# Antibody Fv design against a bacterial DUF1573 protein

The target is a bacterial DUF1573 domain-containing protein, possibly just one domain of it. The site is a face of β-strands with hydrophobic and charged side chains, bordered by loops and a helix.

Target sequence: MTQFSQAVVAWGNPDFKAAVKCDIEQLSVNELPLQQGLRNGSVALDDDIQAMILNVQESDTSIRVKAGIFYKSIIAGCSCADDPTPVDEVDEHCEVQININKASGEATITLLQD

Starting Fv: VH: EVQLVESGGGLVQPGGSLRLSCAASGFDIDFNLIHWVRQAPGKGLEWLGEIVSRFNYKDYADSVKGRFTISADTSKNTAYLQMNSLRAEDTAVYYCARDTPELPFDGLDYWGQGTLVTVSS VL: DIQMTQSPSSLSASVGDRVTITCRASQDISFALAWYQQKPGKAPKLLIYSASTLESGVPSRFSGSGSGTDFTLTISSLQPEDFATYYCQQSNDDTWTFGQGTKVEIK

Folding the sequences together gives this model.
């Protein structure tokens, strides 16, 4: 389970969006659906993730966050060559919904499609 | 300094169309939510919809869904409201406004001066 | 859509009065509530966000409280520049809604 500790601590404060943004930007392709969200490249990169908080909703037990994710990908060839290809990074973006448990800080992340 | 300037209002007949512009300065619309809000003469505020141009993310109020389209041109730092199938009840001052990126629940921290749209036969 | 109901629709008050405006949401919106002030011929001005946090530059006589469905804007000592219309607005849904407004007039 992905942990959104800073977001839970900041809930109800002006810092909340910044805390959620920080928590998202520390995640990897193992935690964010960046590979599934690709539009341009074939291999998602997670070393320069930028998030934008689009919407925040609360229920009794959880916080639902809709966020836009800016990231990069590369176009990997099918050649099976051992040599690294020159890096042609392309811009990527996707939308995710993050449901954060208020008590534990554990979250589920789903890719939003059109 | 952050500024929003609406333009394109005027007189139009029922069933007609009009496109409003919201020129932004002092910030990049590509990284901000832009909202449209209208106010009929002597009436309250009505939220119409929003856009984040970077994501092509858009939402609309039910009252205008299907008739109004929000778009943006990031090279001009300008958002647009395309209004089609206009009705007399669409007569209002139309505002664009910026969502503040620091708020945990969205608030509209900068507003334009508004542009008047009159729909009358 | 979440409906926002303000009370009262209008009120008359004197300079120095304590003014209280309420806003009720049709469902739980947690803290997702903003308050705006609008003077005639002007765009609205954000006063309060997250139910209780004052926007920068807003005088401390303004305060907000509440969570869930019931919210209150209070002006502790009304000033001449505070005669205006006030709106609450929810953002806890994909669509946003405003209250119908409360006009504060000179008594």
């Amino acid at each position: 389970m992905t942990q959104f500790s800073q977001a839970v601590v900041a809930w109800g404060n002006p810092d909340f969006k910044a805390a959620v943004k920080c928590d998202i930007e520390q995640l990897s392709v193992n935690e964010l659906p960046l590979q599934q969200g690709l539009r341009n490249g074939s291999v998602a990169l997670d070393d320069d993730i930028q998030a934008m908080i689009l919407n925040v909703q609360e229920s009794d037990t959880s916080i639902r966050v809709k966020a836009g994710i800016f990231y990069k990908s590369i176009i990997a060839g099918c050649s099976c060559a051992d040599d690294p290809t020159p890096v042609d990074e392309v811009d990527e973006h996707c939308e995710v919904q993050i449901n954060i448990n208020k008590a534990s800080g554990e979250a589920t992340i789903t890719l939003l499609q059109d | 300094e952050v500024q929003l300037v609406e333009s394109g209002g005027g007189l139009v007949q029922p069933g007609g169309s009009l496109r409003l512009s919201c020129a932004a300065s002092g910030f990049d619309i590509d990284f901000n939510l832009i909202h449209w809000v209208r106010q009929a003469p002597g009436k309250g505020l009505e939220w119409l919809g929003e856009i984040v141009s970077r994501f092509n993310y858009k939402d609309y109020a039910d009252s205008v869904k299907g008739r109004f389209t929000i778009s943006a041109d990031t090279s001009k730092n300008t958002a647009y409201l395309q209004m089609n199938s206009l009705r007399a009840e669409d007569t209002a001052v139309y505002y664009c406004a910026r969502d503040t990126p620091e708020l945990p629940f969205d608030g509209l921290d900068y507003w334009g001066q508004g542009t008047l749209v009159t729909v009358s036969s | 859509d979440i409906q926002m109901t303000q009370s009262p629709s209008s009120l008359s008050a004197s300079v120095g009065d304590r003014v209280t405006i309420t806003c009720r949401a049709s469902q739980d919106i947690s803290f997702a509530l903003a308050w705006y002030q609008q003077k005639p011929g002007k765009a609205p001005k954000l006063l309060i966000y997250s139910a209780s946090t004052l926007e920068s530059g807003v005088p401390s006589r303004f305060s907000g409280s509440g969570s869930g469905t019931d919210f209150t804007l209070t002006i502790s000592s009304l000033q001449p520049e505070d005669f205006a219309t006030y709106y609450c607005q929810q953002s806890n849904d994909d669509t946003w809604t405003f209250g119908q407004g409360t006009k504060v007039e000179i008594k």

Numbering runs sequentially along each chain, not by an antibody scheme. Antibody residues are labelled heavy-chain or light-chain, and unlabelled contact partners belong to the target. Each mutant is made from, and compared with, the best design so far, called the baseline. All structures and outcomes here are model predictions, and real binding may differ.

## Light-chain F31W

Light-chain F31W is predicted to be tolerated, ranking about level with the start. The CDR-L1 phenylalanine has no consistent contact, while the larger tryptophan reaches target G12. Touching a glycine probably buries little surface, and the change is dropped.

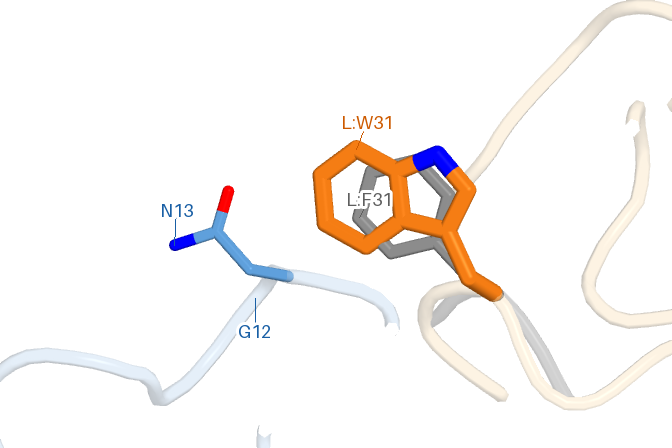
Light-chain F31W near target G12 and N13, with the old side chain in gray (overlaid on the new pose), the new one in orange and target residues in blue. Here and below, any dashes link polar atoms that lie close in one sampled model; the text counts only contacts that most of the models share.

## Light-chain S30Y

Light-chain S30Y gives a better predicted binder and becomes the baseline. In CDR-L1, serine rests only against target E58. Tyrosine extends to S59 and hydrogen bonds to both the backbone and side chain of D60, while light-chain D94 gains a hydrogen bond to Q57. A broad ring tipped with a hydroxyl seems well suited to this acidic edge of the site.

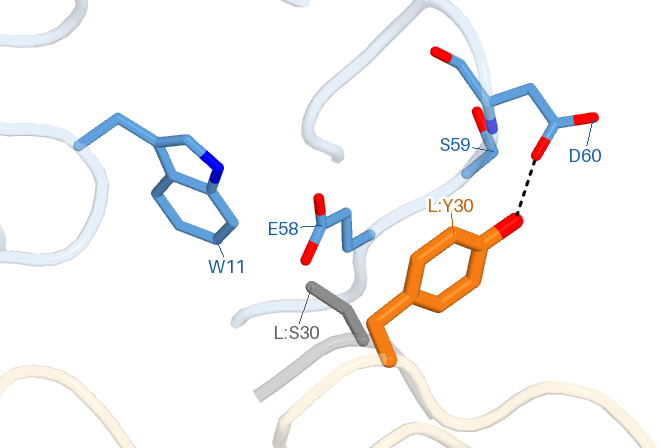
Light-chain S30Y with target W11, E58, S59 and D60.

## Light-chain D28H, S91L, N92Y and D94E

With light-chain D28H, S91L, N92Y and D94E, the design ranks far worse, so the baseline stands. Histidine removes a like-charge pairing with target D60, but CDR-L3 gives up more. Light-chain Y92 bonds to E58 without the old contact with Q57, and light-chain E94 turns to N55, abandoning salt bridges with R64 and K66. The Fv also repositions. Although glutamate keeps the charge, its extra length may not fit; the changes cannot be judged separately.

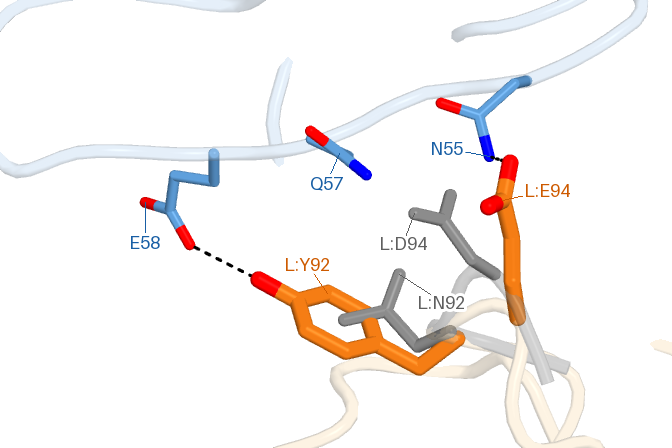
Light-chain D94E and N92Y with target N55, Q57 and E58, the old binder overlaid on the new pose.

## Heavy-chain D99L and L103I, light-chain D93N

Heavy-chain D99L and L103I with light-chain D93N leave the ranking essentially unchanged and are not kept. In CDR-H3, heavy-chain position 99 stays clear of the target, and 103 keeps a backbone hydrogen bond to K17, which needs no particular side chain. Light-chain position 93 only grazes N55 and Q57 either way.

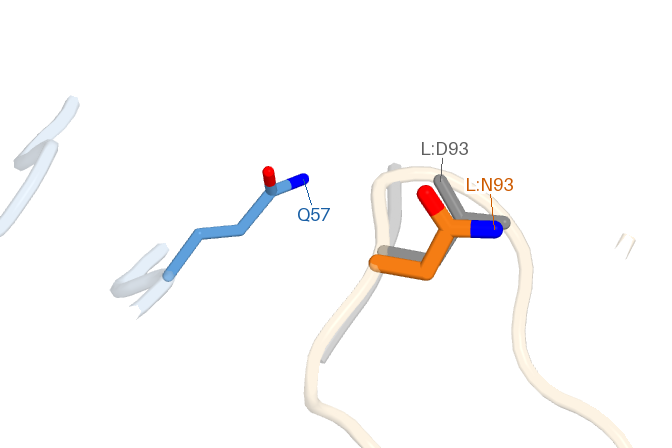
Light-chain D93N beside target Q57.

## Light-chain N92S

Light-chain N92S makes the Fv far less likely to bind, by the model, and is discarded. The CDR-L3 asparagine lies against target Q57 and hydrogen bonds to the E58 backbone; serine merely brushes V56. The Fv moves, and contacts as distant as heavy-chain V52 with L54 disappear. Asparagine's particular length and amide group appear to hold the antibody in register with this strand.

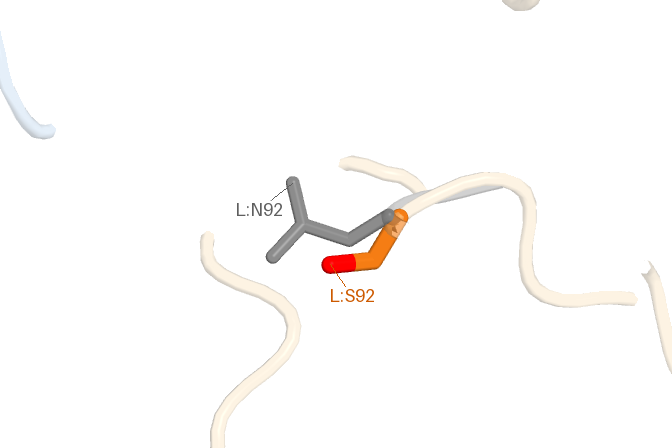
Light-chain N92S, the old binder overlaid on the new pose, with no target residue close enough to draw.

## Heavy-chain F31D, N56D and Y57H

Heavy-chain F31D, N56D and Y57H are together predicted to be advantageous, and all carry forward. In CDR-H2, heavy-chain H57 retains the tyrosine's contacts with target L54 and E95 and adds a hydrogen bond to E95. Heavy-chain D56 sits loosely near R39 and H93. In CDR-H1, heavy-chain D31 gives up the phenylalanine's contact with F70. The new hydrogen bond is a plausible source of the gain, though it is not tested alone.

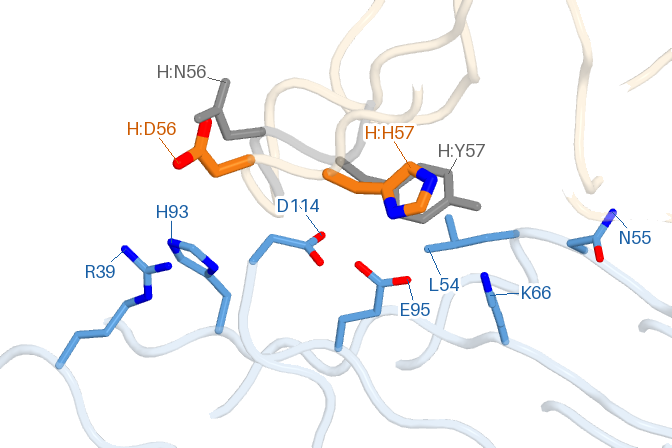
Heavy-chain Y57H and N56D among target R39, L54, H93 and E95.

## Heavy-chain F105L, light-chain F31S and D93S

The mutant combining heavy-chain F105L with light-chain F31S and D93S ranks better and is the new baseline. All three are peripheral, before and after: heavy-chain position 105 skims target K17, light-chain 93 skims N55 and Q57, and light-chain 31 has no regular partner. Heavy-chain L33 even loses touch with L54. The contacts do not explain this gain.

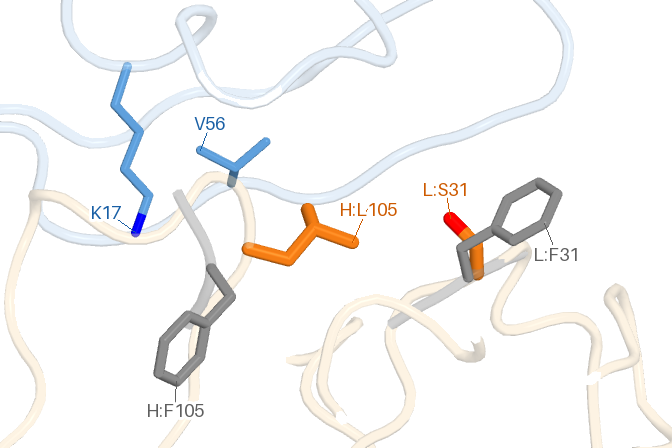
Heavy-chain F105L and light-chain F31S with target K17 and V56.

## Heavy-chain N32Q and L103V, light-chain Y30L

Heavy-chain N32Q and L103V plus light-chain Y30L make a much poorer predicted binder and are set aside. The heavy-chain positions have only marginal contacts to lose. Light-chain L30 still meets target E58, but no longer reaches S59 and has no hydroxyl to offer D60. Light-chain D94 also loses its bond to Q57. Removing the tyrosine is the likeliest cause.

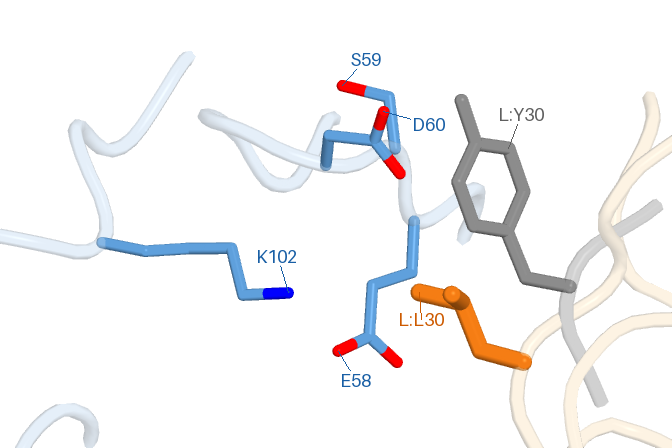
Light-chain Y30L with target E58, S59 and D60.

## Heavy-chain D31N, N32L, H57Y and L103Y

Heavy-chain D31N, N32L, H57Y and L103Y rank worse as a group, leaving the baseline in place. The two CDR-H1 residues still just brush target M52, and heavy-chain Y103 loses a faint contact with K17. Restoring tyrosine at heavy-chain 57 preserves the L54 contact but forfeits E95, hydrogen bond included. This supports a preference for histidine without isolating it.

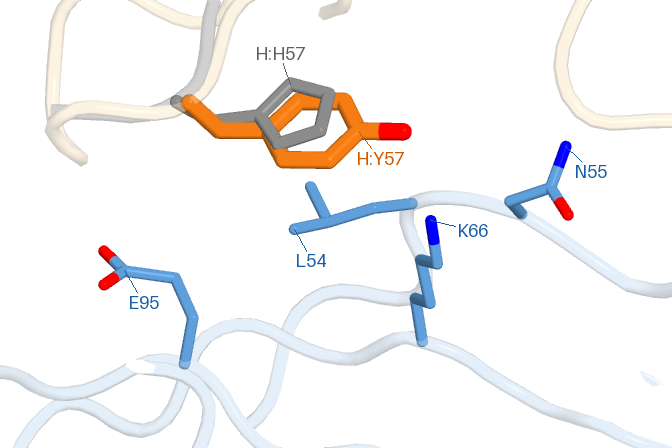
Heavy-chain H57Y with target L54, N55, K66 and E95.

## Heavy-chain S53D, D99E, P101Q and L103P

By the model, heavy-chain S53D, D99E, P101Q and L103P make binding more likely, and this mutant takes over as baseline. Heavy-chain D53 stays off the target, but CDR-H3 engages more fully. Heavy-chain E99, longer than the aspartate, forms a salt bridge with K17. Heavy-chain Q101 keeps the proline's M52 contact, adds I53 and hydrogen bonds to its backbone. Heavy-chain P103 replaces heavy-chain P104 against target P14, and heavy-chain L105 settles against P14 and K17. The gain may be shared among these changes.

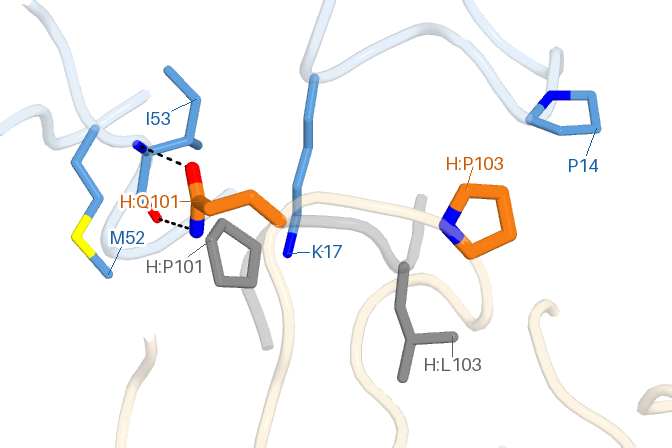
Heavy-chain P101Q and L103P with target P14, K17, M52 and I53.

## Heavy-chain V52A, F55G and E102A

Heavy-chain V52A, F55G and E102A are predicted to be damaging and are not adopted. In CDR-H2, heavy-chain F55 covers target M52, G68, I69, F70 and H93, all of which glycine leaves. Heavy-chain A52 keeps M52 but falls short of L54. New contacts, from heavy-chain D53 to F70 and H93 and from heavy-chain A102 to P14, apparently cannot replace the lost hydrophobic cover.

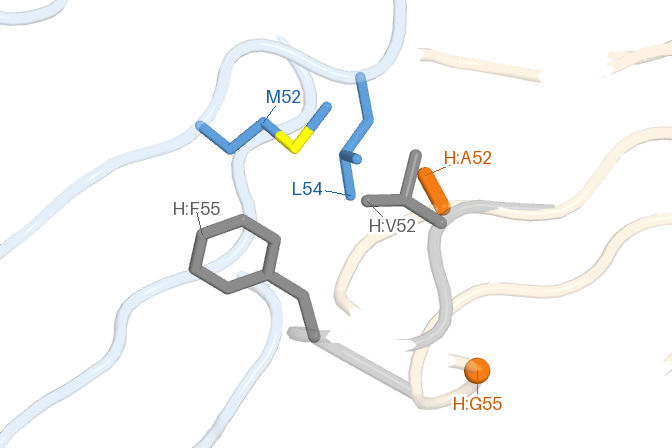
Heavy-chain F55G and V52A with target M52 and L54, the old binder overlaid on the new pose.

## Heavy-chain N32P and Q101L, light-chain Y30N

Combining heavy-chain N32P and Q101L with light-chain Y30N ranks far worse, and the baseline is retained. Heavy-chain position 32 stays marginal. Heavy-chain L101 cannot make the glutamine's hydrogen bond and leaves target M52 and I53 altogether. Light-chain N30, polar but short, trades E58, S59 and D60 for W11. Either loss could account for the drop.

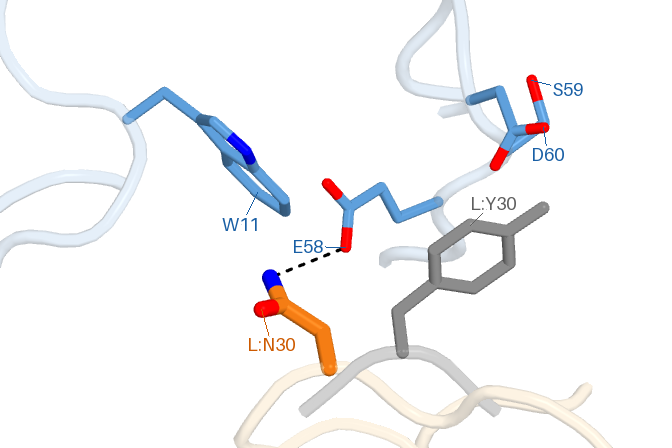
Light-chain Y30N with target W11, E58, S59 and D60.

## Heavy-chain P103I, light-chain S91W and D94Y

A far poorer predicted binder results from heavy-chain P103I with light-chain S91W and D94Y, so none is kept. Heavy-chain I103 leaves target P14, and heavy-chain L105 loses P14 and K17. Light-chain W91 makes only glancing contact despite its bulk. Light-chain Y94 lies against N55 and K66 and bonds to Q97, but a neutral ring cannot reproduce the salt bridges to R64 and K66, which probably contributes.

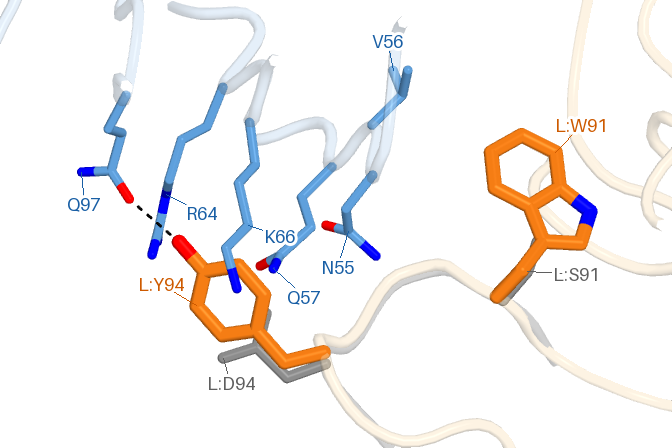
Light-chain D94Y and S91W with target N55, V56, R64, K66 and Q97.

## Light-chain Y30K

Light-chain Y30K is predicted to be severely damaging and is rejected. Lysine does form a salt bridge with target E58, but it lies toward W11 and G12, giving up S59 and D60. The Fv reorients, and heavy-chain L33 and V52 both lose L54. Complementary charge seems no substitute for the tyrosine's shape and hydrogen bonds.

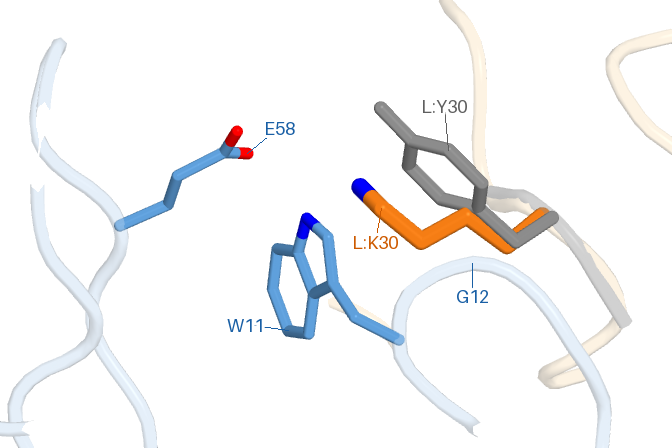
Light-chain Y30K with target W11, G12 and E58, the old binder overlaid on the new pose.

## Heavy-chain G107A

Heavy-chain G107A ranks about the same as the baseline, which stays. Neither residue at this CDR-H3 position engages the target. Light-chain D94 loses its salt bridge to R64 at no evident cost, suggesting that this bridge alone is dispensable.

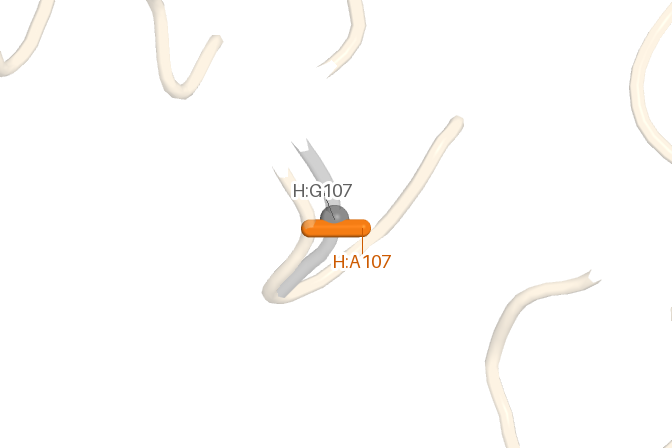
Heavy-chain G107A, with no target residue close enough to draw.

## Heavy-chain F55N, D56W and H57W, light-chain N92K

Heavy-chain F55N, D56W and H57W with light-chain N92K leave the Fv much less likely to bind, by the model, and are dropped. The complex is too uncertain for new contacts to be read. The changes remove the ring covering target M52 and F70, the aspartate that in this baseline bonds to R39 and H93, the histidine bonded to E95, and the asparagine holding the E58 backbone. Losing anchors on both chains plausibly leaves no favored way to dock.

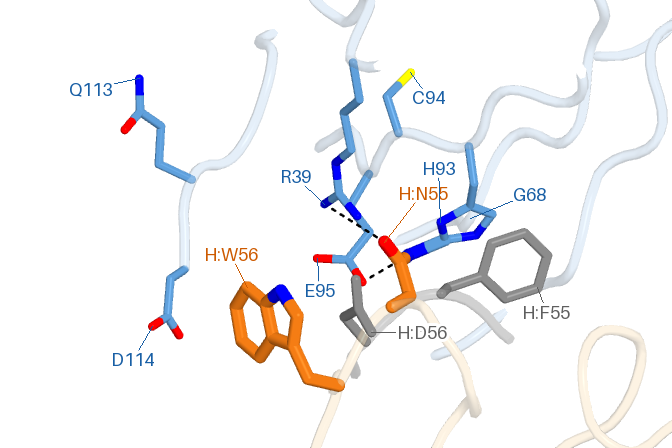
Heavy-chain F55N and D56W near target R39, G68, H93 and E95.

## Heavy-chain N32M and D56H, light-chain D94N

With heavy-chain N32M and D56H and light-chain D94N, the mutant ranks far worse and does not replace the baseline. Heavy-chain position 32 still only skims target M52. Heavy-chain H56 escapes the like charge of D114 but loses R39 and H93. Light-chain N94 exchanges Q57, R64 and K66 for hydrogen bonds to N55 and the V56 backbone, and the Fv sits differently. Removing both acids that pair with basic target residues is the likely cause.

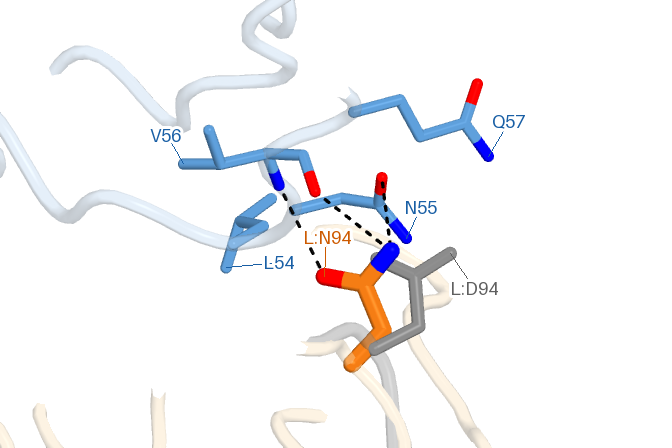
Light-chain D94N with target L54, N55, V56 and Q57, the old binder overlaid on the new pose.

## Final design

The best design is the baseline established by heavy-chain S53D, D99E, P101Q and L103P. It also carries heavy-chain F31D, N56D, Y57H and F105L, and light-chain S30Y, F31S and D93S. It ranks far better than the start, with a confidently predicted interface.

Final Fv: VH: EVQLVESGGGLVQPGGSLRLSCAASGFDIDDNLIHWVRQAPGKGLEWLGEIVDRFDHKDYADSVKGRFTISADTSKNTAYLQMNSLRAEDTAVYYCARETQEPPLDGLDYWGQGTLVTVSS VL: DIQMTQSPSSLSASVGDRVTITCRASQDIYSALAWYQQKPGKAPKLLIYSASTLESGVPSRFSGSGSGTDFTLTISSLQPEDFATYYCQQSNSDTWTFGQGTKVEIK

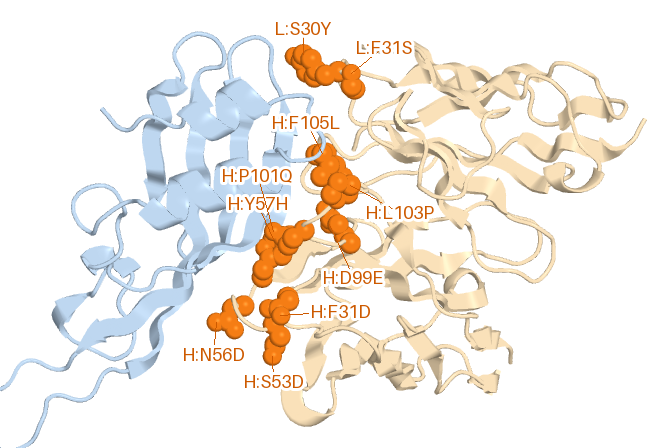
The final complex, with the target in pale blue, the binder in pale orange and side chains that differ from the start as orange spheres.

## What the target wants from a binder

The clearest predicted preferences, backed by single changes, are light-chain Y30 along target E58 to D60 and light-chain N92 against Q57 and the E58 backbone.

The remaining evidence comes from combined changes. The predictions favor hydrophobic cover over target M52, L54 and F70, supplied by heavy-chain V52 and aromatic F55. Around it they favor acids facing basic residues: light-chain D94 at K66 and R64, heavy-chain D56 at R39, and heavy-chain E99 alongside D106 at K17. They also favor hydrogen-bonding side chains at heavy-chain H57, for E95, and Q101, for the I53 backbone, with nonpolar heavy-chain P103 and L105 against P14.

The changes to avoid, by the model, are shrinking the hydrophobic CDR-H2 residues and replacing light-chain Y30, N92 or D94, even with a similar or charge-matched residue.